Designing a nanobody against Bermanella ThiS

The target is the thiamine biosynthesis protein ThiS from Bermanella.

Target sequence: MTASSDQKIKIKIRVNGEEFATEQPALLIGILQEHVQKLDIDLEHCVIAVNQCLVHRHQYDEFELKDNDEVDILTAVVGG

Starting nanobody, numbered sequentially along the chain: EVQLVESGGGLVQAGGFLRLSCELRGSTFSLDNMAWFRQAPGKEREFVAGMLGVNIYAEFVKGRFTISRDNAKSTVYLQMSSLKPEDTAIYFCARPRLSGSFTLNGKDAYWGRGTQVTVSS

Predicted starting complex, target first:
Amino acid sequence: MTASSDQKIKIKIRVNGEEFATEQPALLIGILQEHVQKLDIDLEHCVIAVNQCLVHRHQYDEFELKDNDEVDILTAVVGG
Amino acid sequence: EVQLVESGGGLVQAGGFLRLSCELRGSTFSLDNMAWFRQAPGKEREFVAGMLGVNIYAEFVKGRFTISRDNAKSTVYLQMSSLKPEDTAIYFCARPRLSGSFTLNGKDAYWGRGTQVTVSS
């Protein structure tokens, strides 16, 4: 009954250049899972960067996103 | 046959500069999806920087290195500044073999033979 987390801070992030509204705490793994389903991609074959800094797979579930973070979901797609 | 040829390594004092080059030979492949890794003695190979649609860097780089390219020369560069002894390693250039796939451990990639960077204090 005495839930303490009713106040949520709303943030905007970018995922592959597109704005996405969400609420803190916004864990990277949650954002990735939402986008994986929409885009039908496989996270095991992606490279993830936040603000052009590589985030390793073992960090996804503890990486908190902040307002205005730029998330890049990168695949090693066609080089030519 | 596809070859990646690194050059530009050497001995440099702490605080110094080096520019590494990686020439892509034997193909008409674009320089998209090119990356630099490094391996220090007794350590696992680790990602340094990549051109993977955008330029991305490992956290330890902290703005000291810049990846770039010259398409006319089929060459990717790693401009290294403010070098530290802990940057001492063999630096490798890599490109994924398969389109639509890339792993940071270098599986299924073309690799160069590497170029040694030694930073003395």

All structures and binding outcomes described here are computed rather than measured.

1. Q: What does S101R, in the binder's CDR3, do? A: Predicted binding is about the same, so the starting design stays. Serine only grazes target H45, while the longer arginine packs against it, with no evident benefit here.

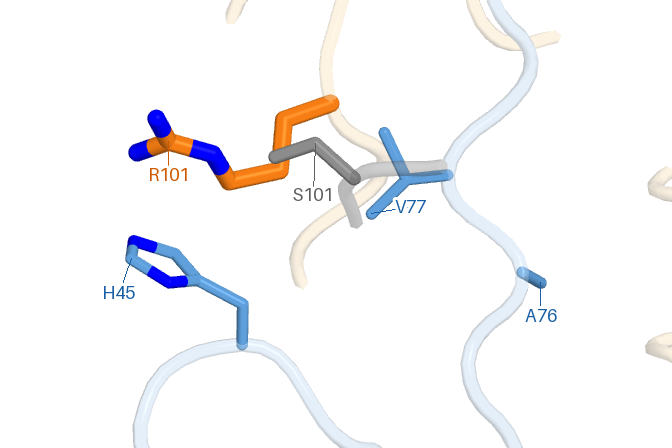
S101R beside target H45, A76 and V77, with the old side chain gray, the new one orange and target residues blue. Each close-up shows one of several predicted models, with close polar atoms joined by dashes; the description keeps to bonds found in a majority of the models.

2. Q: What about A58E+L98P, in CDR2 and CDR3? A: The predicted gain is large, and this becomes the best design so far. A58 only brushes target C53, whereas E58 packs against target H56 and hydrogen-bonds to it, a natural pairing of carboxylate and histidine. P98 gives up leucine's faint contact with target A76. The new bond is a plausible cause, though proline may also help by stiffening the loop.

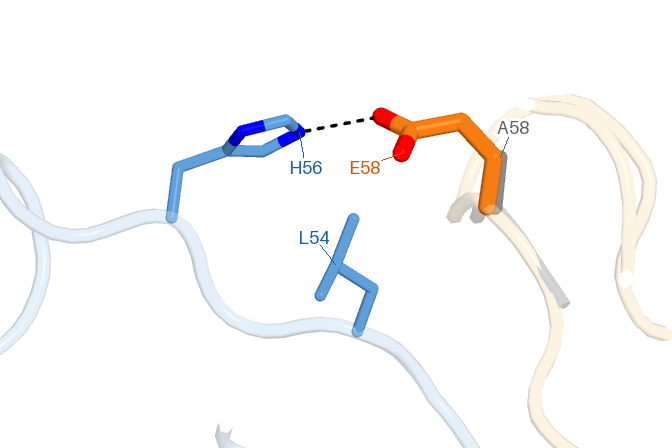
A58E with target L54 and H56.

3. Q: How does L52Y+F102H, in CDR2 and CDR3, fare? A: The model sees little difference, and neither change is kept. Y52 rests on target L74, which leucine only skims, while H102 lies against target H45 and V47 instead of A76. The contacts shift without a net advantage.

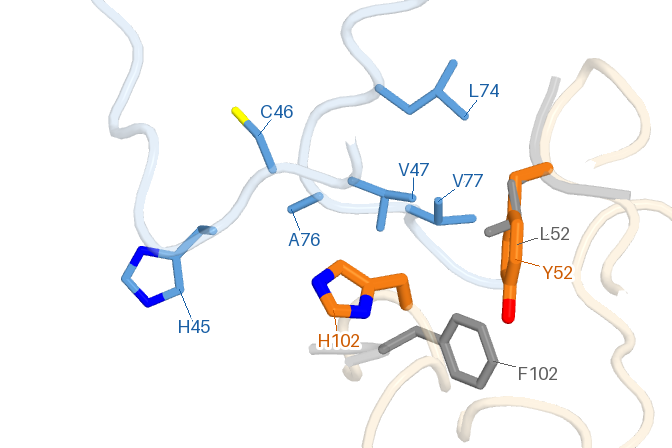
L52Y+F102H with target H45, V47, L74 and A76.

4. Q: What follows from N33T+E58S, in CDR1 and CDR2? A: The variant is predicted to bind more weakly and is dropped. Serine loses the hydrogen bond to target H56, probably for lack of reach, and binder E59 leaves target C53. T33 merely grazes target V77. A new bond from binder R95 to the backbone of target G79 does not appear to compensate.

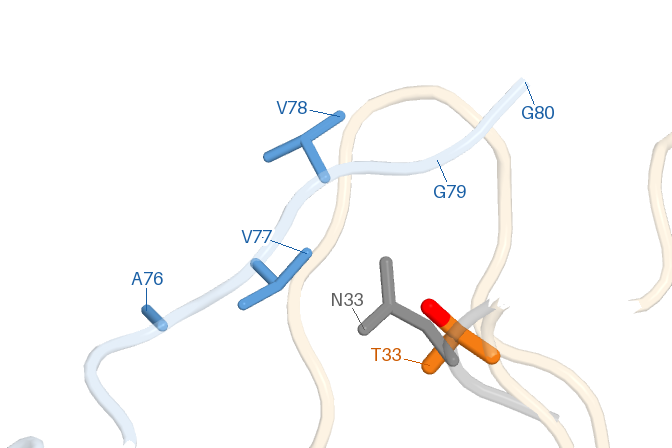
N33T with target residues A76 through G80.

5. Q: What happens with Y57L+E58Q, at neighboring CDR2 positions? A: This is a large predicted loss, and the model cannot place the binder reliably. In the best design so far, Y57 pairs its backbone with those of target Q52 and L54, and E58 bonds to target H56. The ring may support that pairing and the charge may strengthen that bond, but their effects cannot be separated.

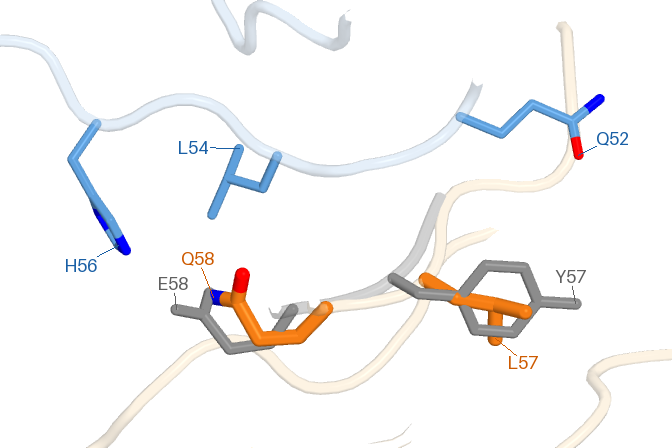
Y57L+E58Q with target Q52, L54 and H56.

6. Q: And E58Q+S101Y? A: By the model, it is far less likely to bind, with no dependable arrangement of the complex. Glutamine again removes the negative charge beside target H56, while a bulky ring replaces a serine that has no lasting target contact. The shared E58Q is a suspect, though it is not tested alone.

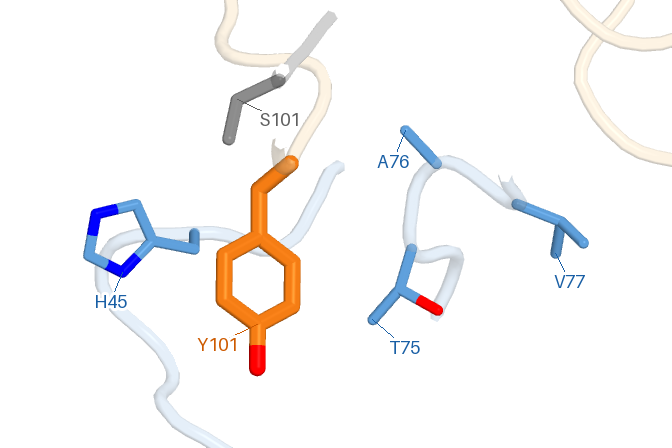
S101Y with target H45, T75, A76 and V77.

7. Q: What comes of N33M+I56V, in CDR1 and CDR2? A: It is predicted to bind more tightly, and both changes carry forward. Methionine packs against target A76, which the polar asparagine hardly reaches. The smaller V56 keeps target A49 and exchanges target L74 for L54. Either change could improve the fit to these nonpolar residues.

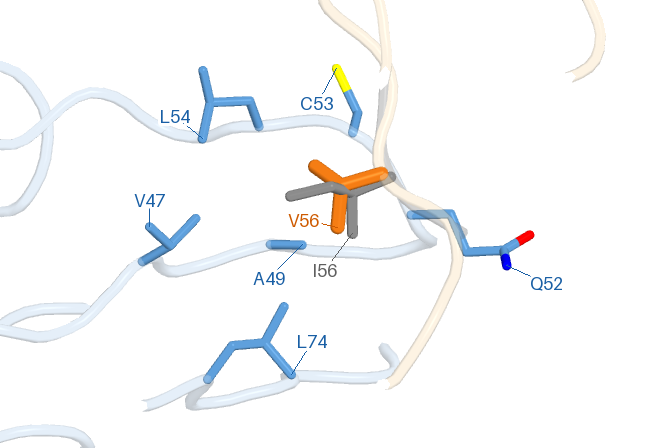
I56V with target V47, A49, L54 and L74.

8. Q: Does V54I, in CDR2, alter the prediction? A: Hardly, so valine stays. Both side chains lie against target D72 and L74, and the extra carbon finds no new partner.

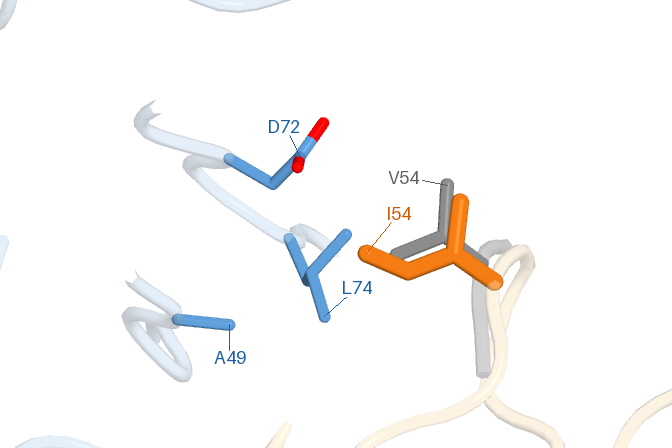
V54I with target A49, D72 and L74.

9. Q: How does L52F+E58A compare? A: It is predicted to bind far more weakly and is set aside. F52 sits more fully against target V47 and L74 than leucine does, but A58 cannot hydrogen-bond to target H56 and only brushes target C53 and L54. Since another aromatic at binder position 52 is tolerated in variant 3, the missing glutamate is the likelier cause.

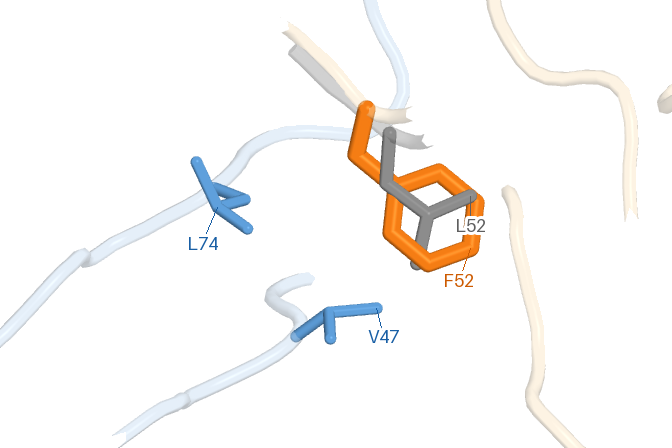
L52F with target V47 and L74.

10. Q: What is the effect of M33Y+F102M? A: Predicted binding holds level, and the pair is not adopted. Y33 trades packing against target A76 for a glancing contact with V77, while M102 retains target A76 but loses V47. The contacts do not explain why this thinner packing costs so little.

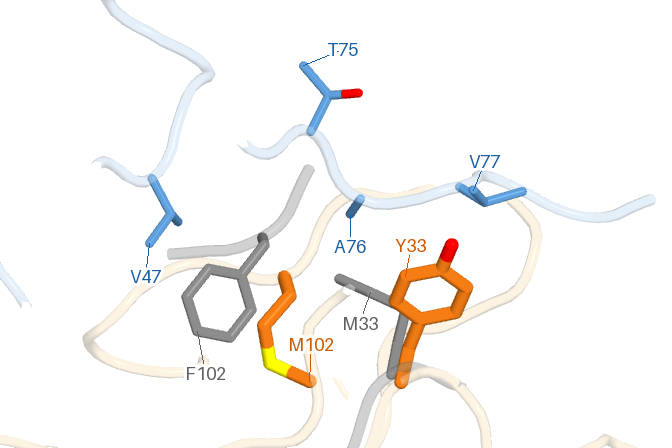
M33Y+F102M with target V47, T75, A76 and V77.

11. Q: What does S101R do in the best design so far? A: This time it brings a predicted gain and is kept. Arginine packs against target H45, where serine only skims H45 and A76, although binder L104 loses contact with target V47. The same H45 contact brings no benefit in variant 1, so its value seems to depend on the changes adopted since.

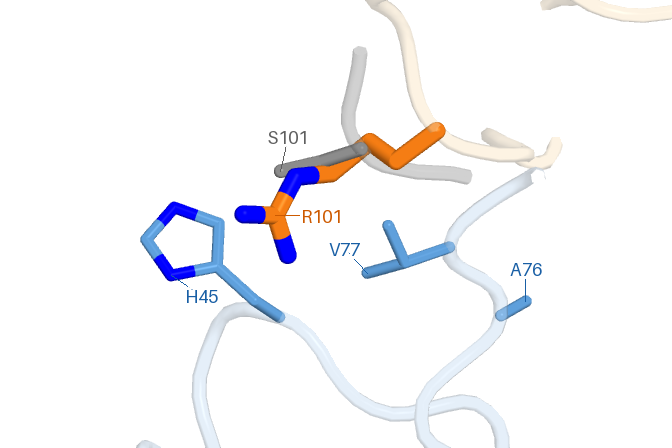
S101R with target H45, A76 and V77.

12. Q: What about V54R+A109L, in CDR2 and CDR3? A: The variant is more likely to bind, by the model, and becomes the best design so far. R54 preserves the packing against target D72 and L74 and adds salt bridges to target E70 and D72, though binder F102 stops packing against target A76. Binder position 109 has no stable target contact before or after. Charge pairing is thus the likelier explanation, but an indirect effect of A109L remains possible.

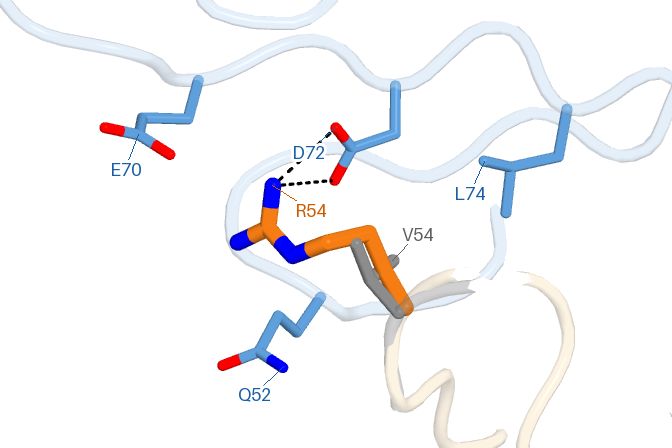
V54R with target Q52, E70, D72 and L74.

13. Q: How does V56W+R97L, in CDR2 and CDR3, turn out? A: Predicted binding falls sharply, leaving no trustworthy structure. V56 fits against target A49 and L54, where tryptophan may be too large. R97 only grazes target V78, but replacing it could disturb the shape of CDR3.

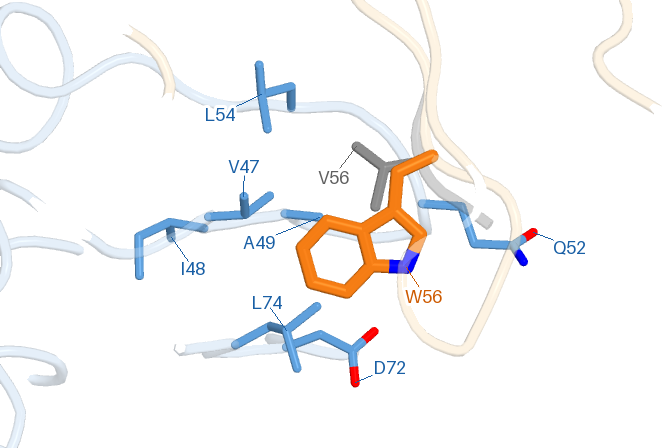
V56W with target V47, A49, L54 and L74.

14. Q: What results from Y57R+R97P? A: The result is a large predicted loss, with the binder's placement uncertain. Arginine could in principle make Y57's backbone bonds to target Q52 and L54, so any harm there may come from losing the ring or adding charge. Proline could also bend CDR3 near target V78. Neither change is isolated.

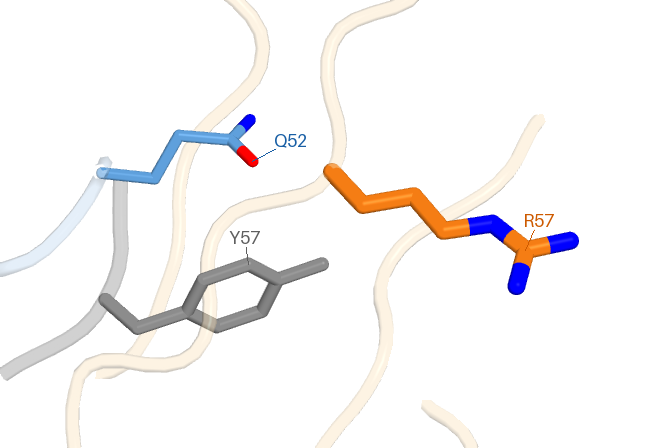
Y57R near target Q52, with the variant laid onto the earlier design's pose.

15. Q: And R54E+F102Y? A: The model finds it far less likely to bind and settles on no reliable complex. Glutamate would face the like charges of target E70 and D72, probably turning salt bridges into repulsion. Tyrosine may contribute too, adding a hydroxyl to a residue that packs against target V47 and shares a backbone bond with target A76.

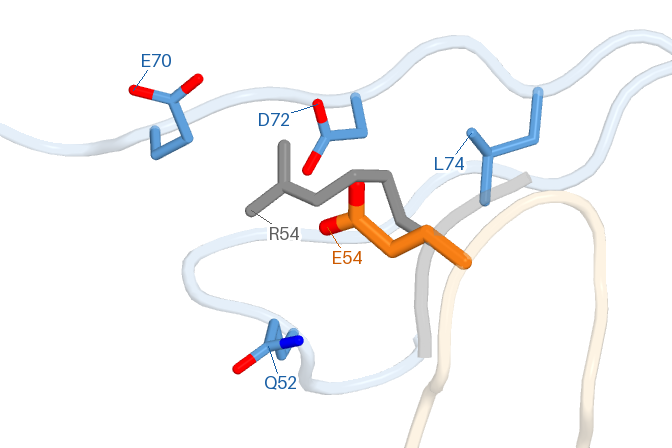
R54E with target Q52, E70, D72 and L74.

16. Q: What does E58Y do alone? A: It is predicted to bind more weakly, so glutamate stays. Tyrosine loses the bond to target H56 and finds no steady partner. Binder E59 leaves target C53, while binder K62 moves against target Q52 and C53. This single change gives the most direct evidence for E58.

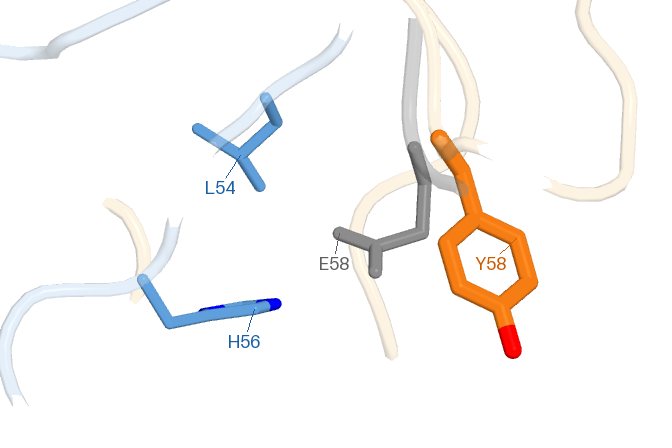
E58Y with target L54 and H56.

17. Q: How does R54F+G100L, in CDR2 and CDR3, fare? A: Predicted binding is essentially unchanged, and the pair is not kept. F54 forfeits the salt bridges but spreads over target A49, D72, I73 and L74. Binder M33 and L52 also settle against target L74, with M33 leaving target A76. Meanwhile, binder positions 55, 100 and 102 lose backbone hydrogen bonds to target Q52, V78 and A76, respectively. Broader nonpolar packing may offset the lost polar contacts.

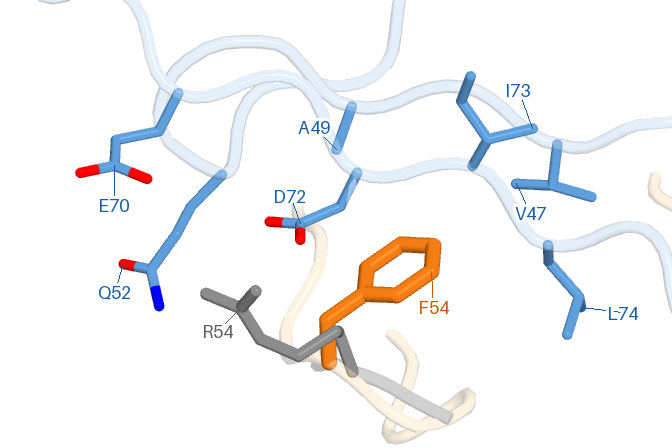
R54F with target A49, E70, D72, I73 and L74.

18. Q: What happens with P96F, in CDR3? A: It brings a predicted loss and is dropped. Proline rests against target V78, while phenylalanine makes no lasting contact. Binder M33 also leaves V78, and the backbone bonds from binder G100 and F102 to target V78 and A76 disappear. F102 instead bonds to the backbone of target H45 and packs against target L74 and T75. This rearrangement suggests that proline holds the loop in register.

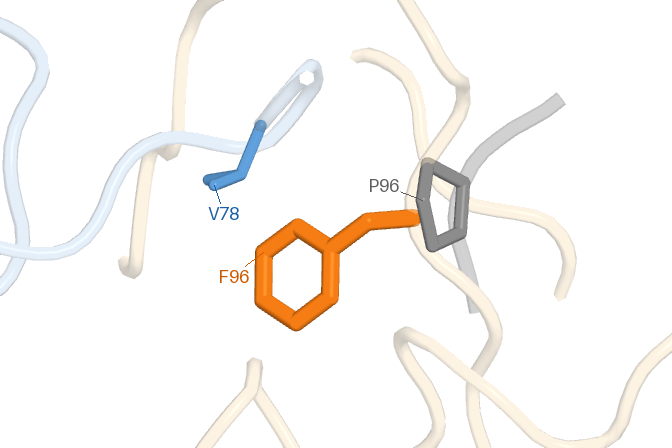
P96F with target V78.

The best design overall is variant 12, which carries N33M+V54R+I56V+A58E+L98P+S101R+A109L. It is predicted to bind far more tightly than the starting design, and its interface is modelled with confidence.

Final sequence: EVQLVESGGGLVQAGGFLRLSCELRGSTFSLDMMAWFRQAPGKEREFVAGMLGRNVYEEFVKGRFTISRDNAKSTVYLQMSSLKPEDTAIYFCARPRPSGRFTLNGKDLYWGRGTQVTVSS

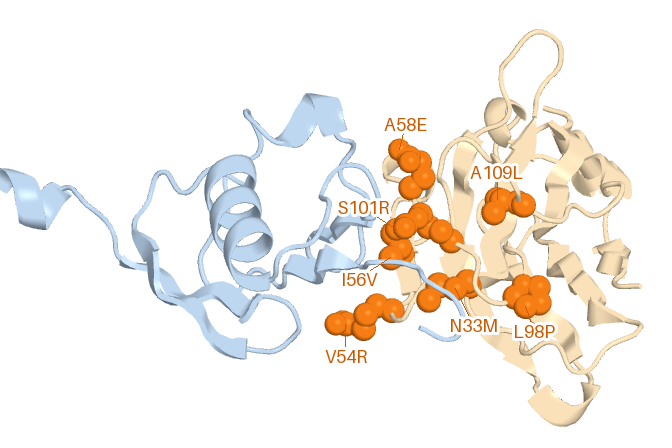
The whole final complex, with the target pale blue, the binder pale orange and the side chains that differ from the start as orange spheres.

Against this target, the predictions favor a CDR2 anchored by backbone bonds from Y57 to target Q52 and L54, with glutamate at position 58 to meet target H56. Binder position 56 suits a compact nonpolar residue against target A49 and L54. At binder position 54, arginine complements target E70 and D72, although phenylalanine does about as well when paired with G100L.

In CDR3, they favor P96 against target V78, backbone bonds from G100 and F102 to target V78 and A76, and, in this setting, R101 against target H45. Nonpolar packing completes the interface: binder M33 covers target A76 and V78, binder L52 meets target V47, and binder F47 and L104 rest on target L54. Binder positions 33, 52 and 102 accept some alternatives.

The predictions argue against replacing binder E58 or putting phenylalanine at position 96. With less certainty, because these changes come in pairs, they also disfavor an acid at binder position 54, a bulky ring at 56, and the loss of Y57 or R97.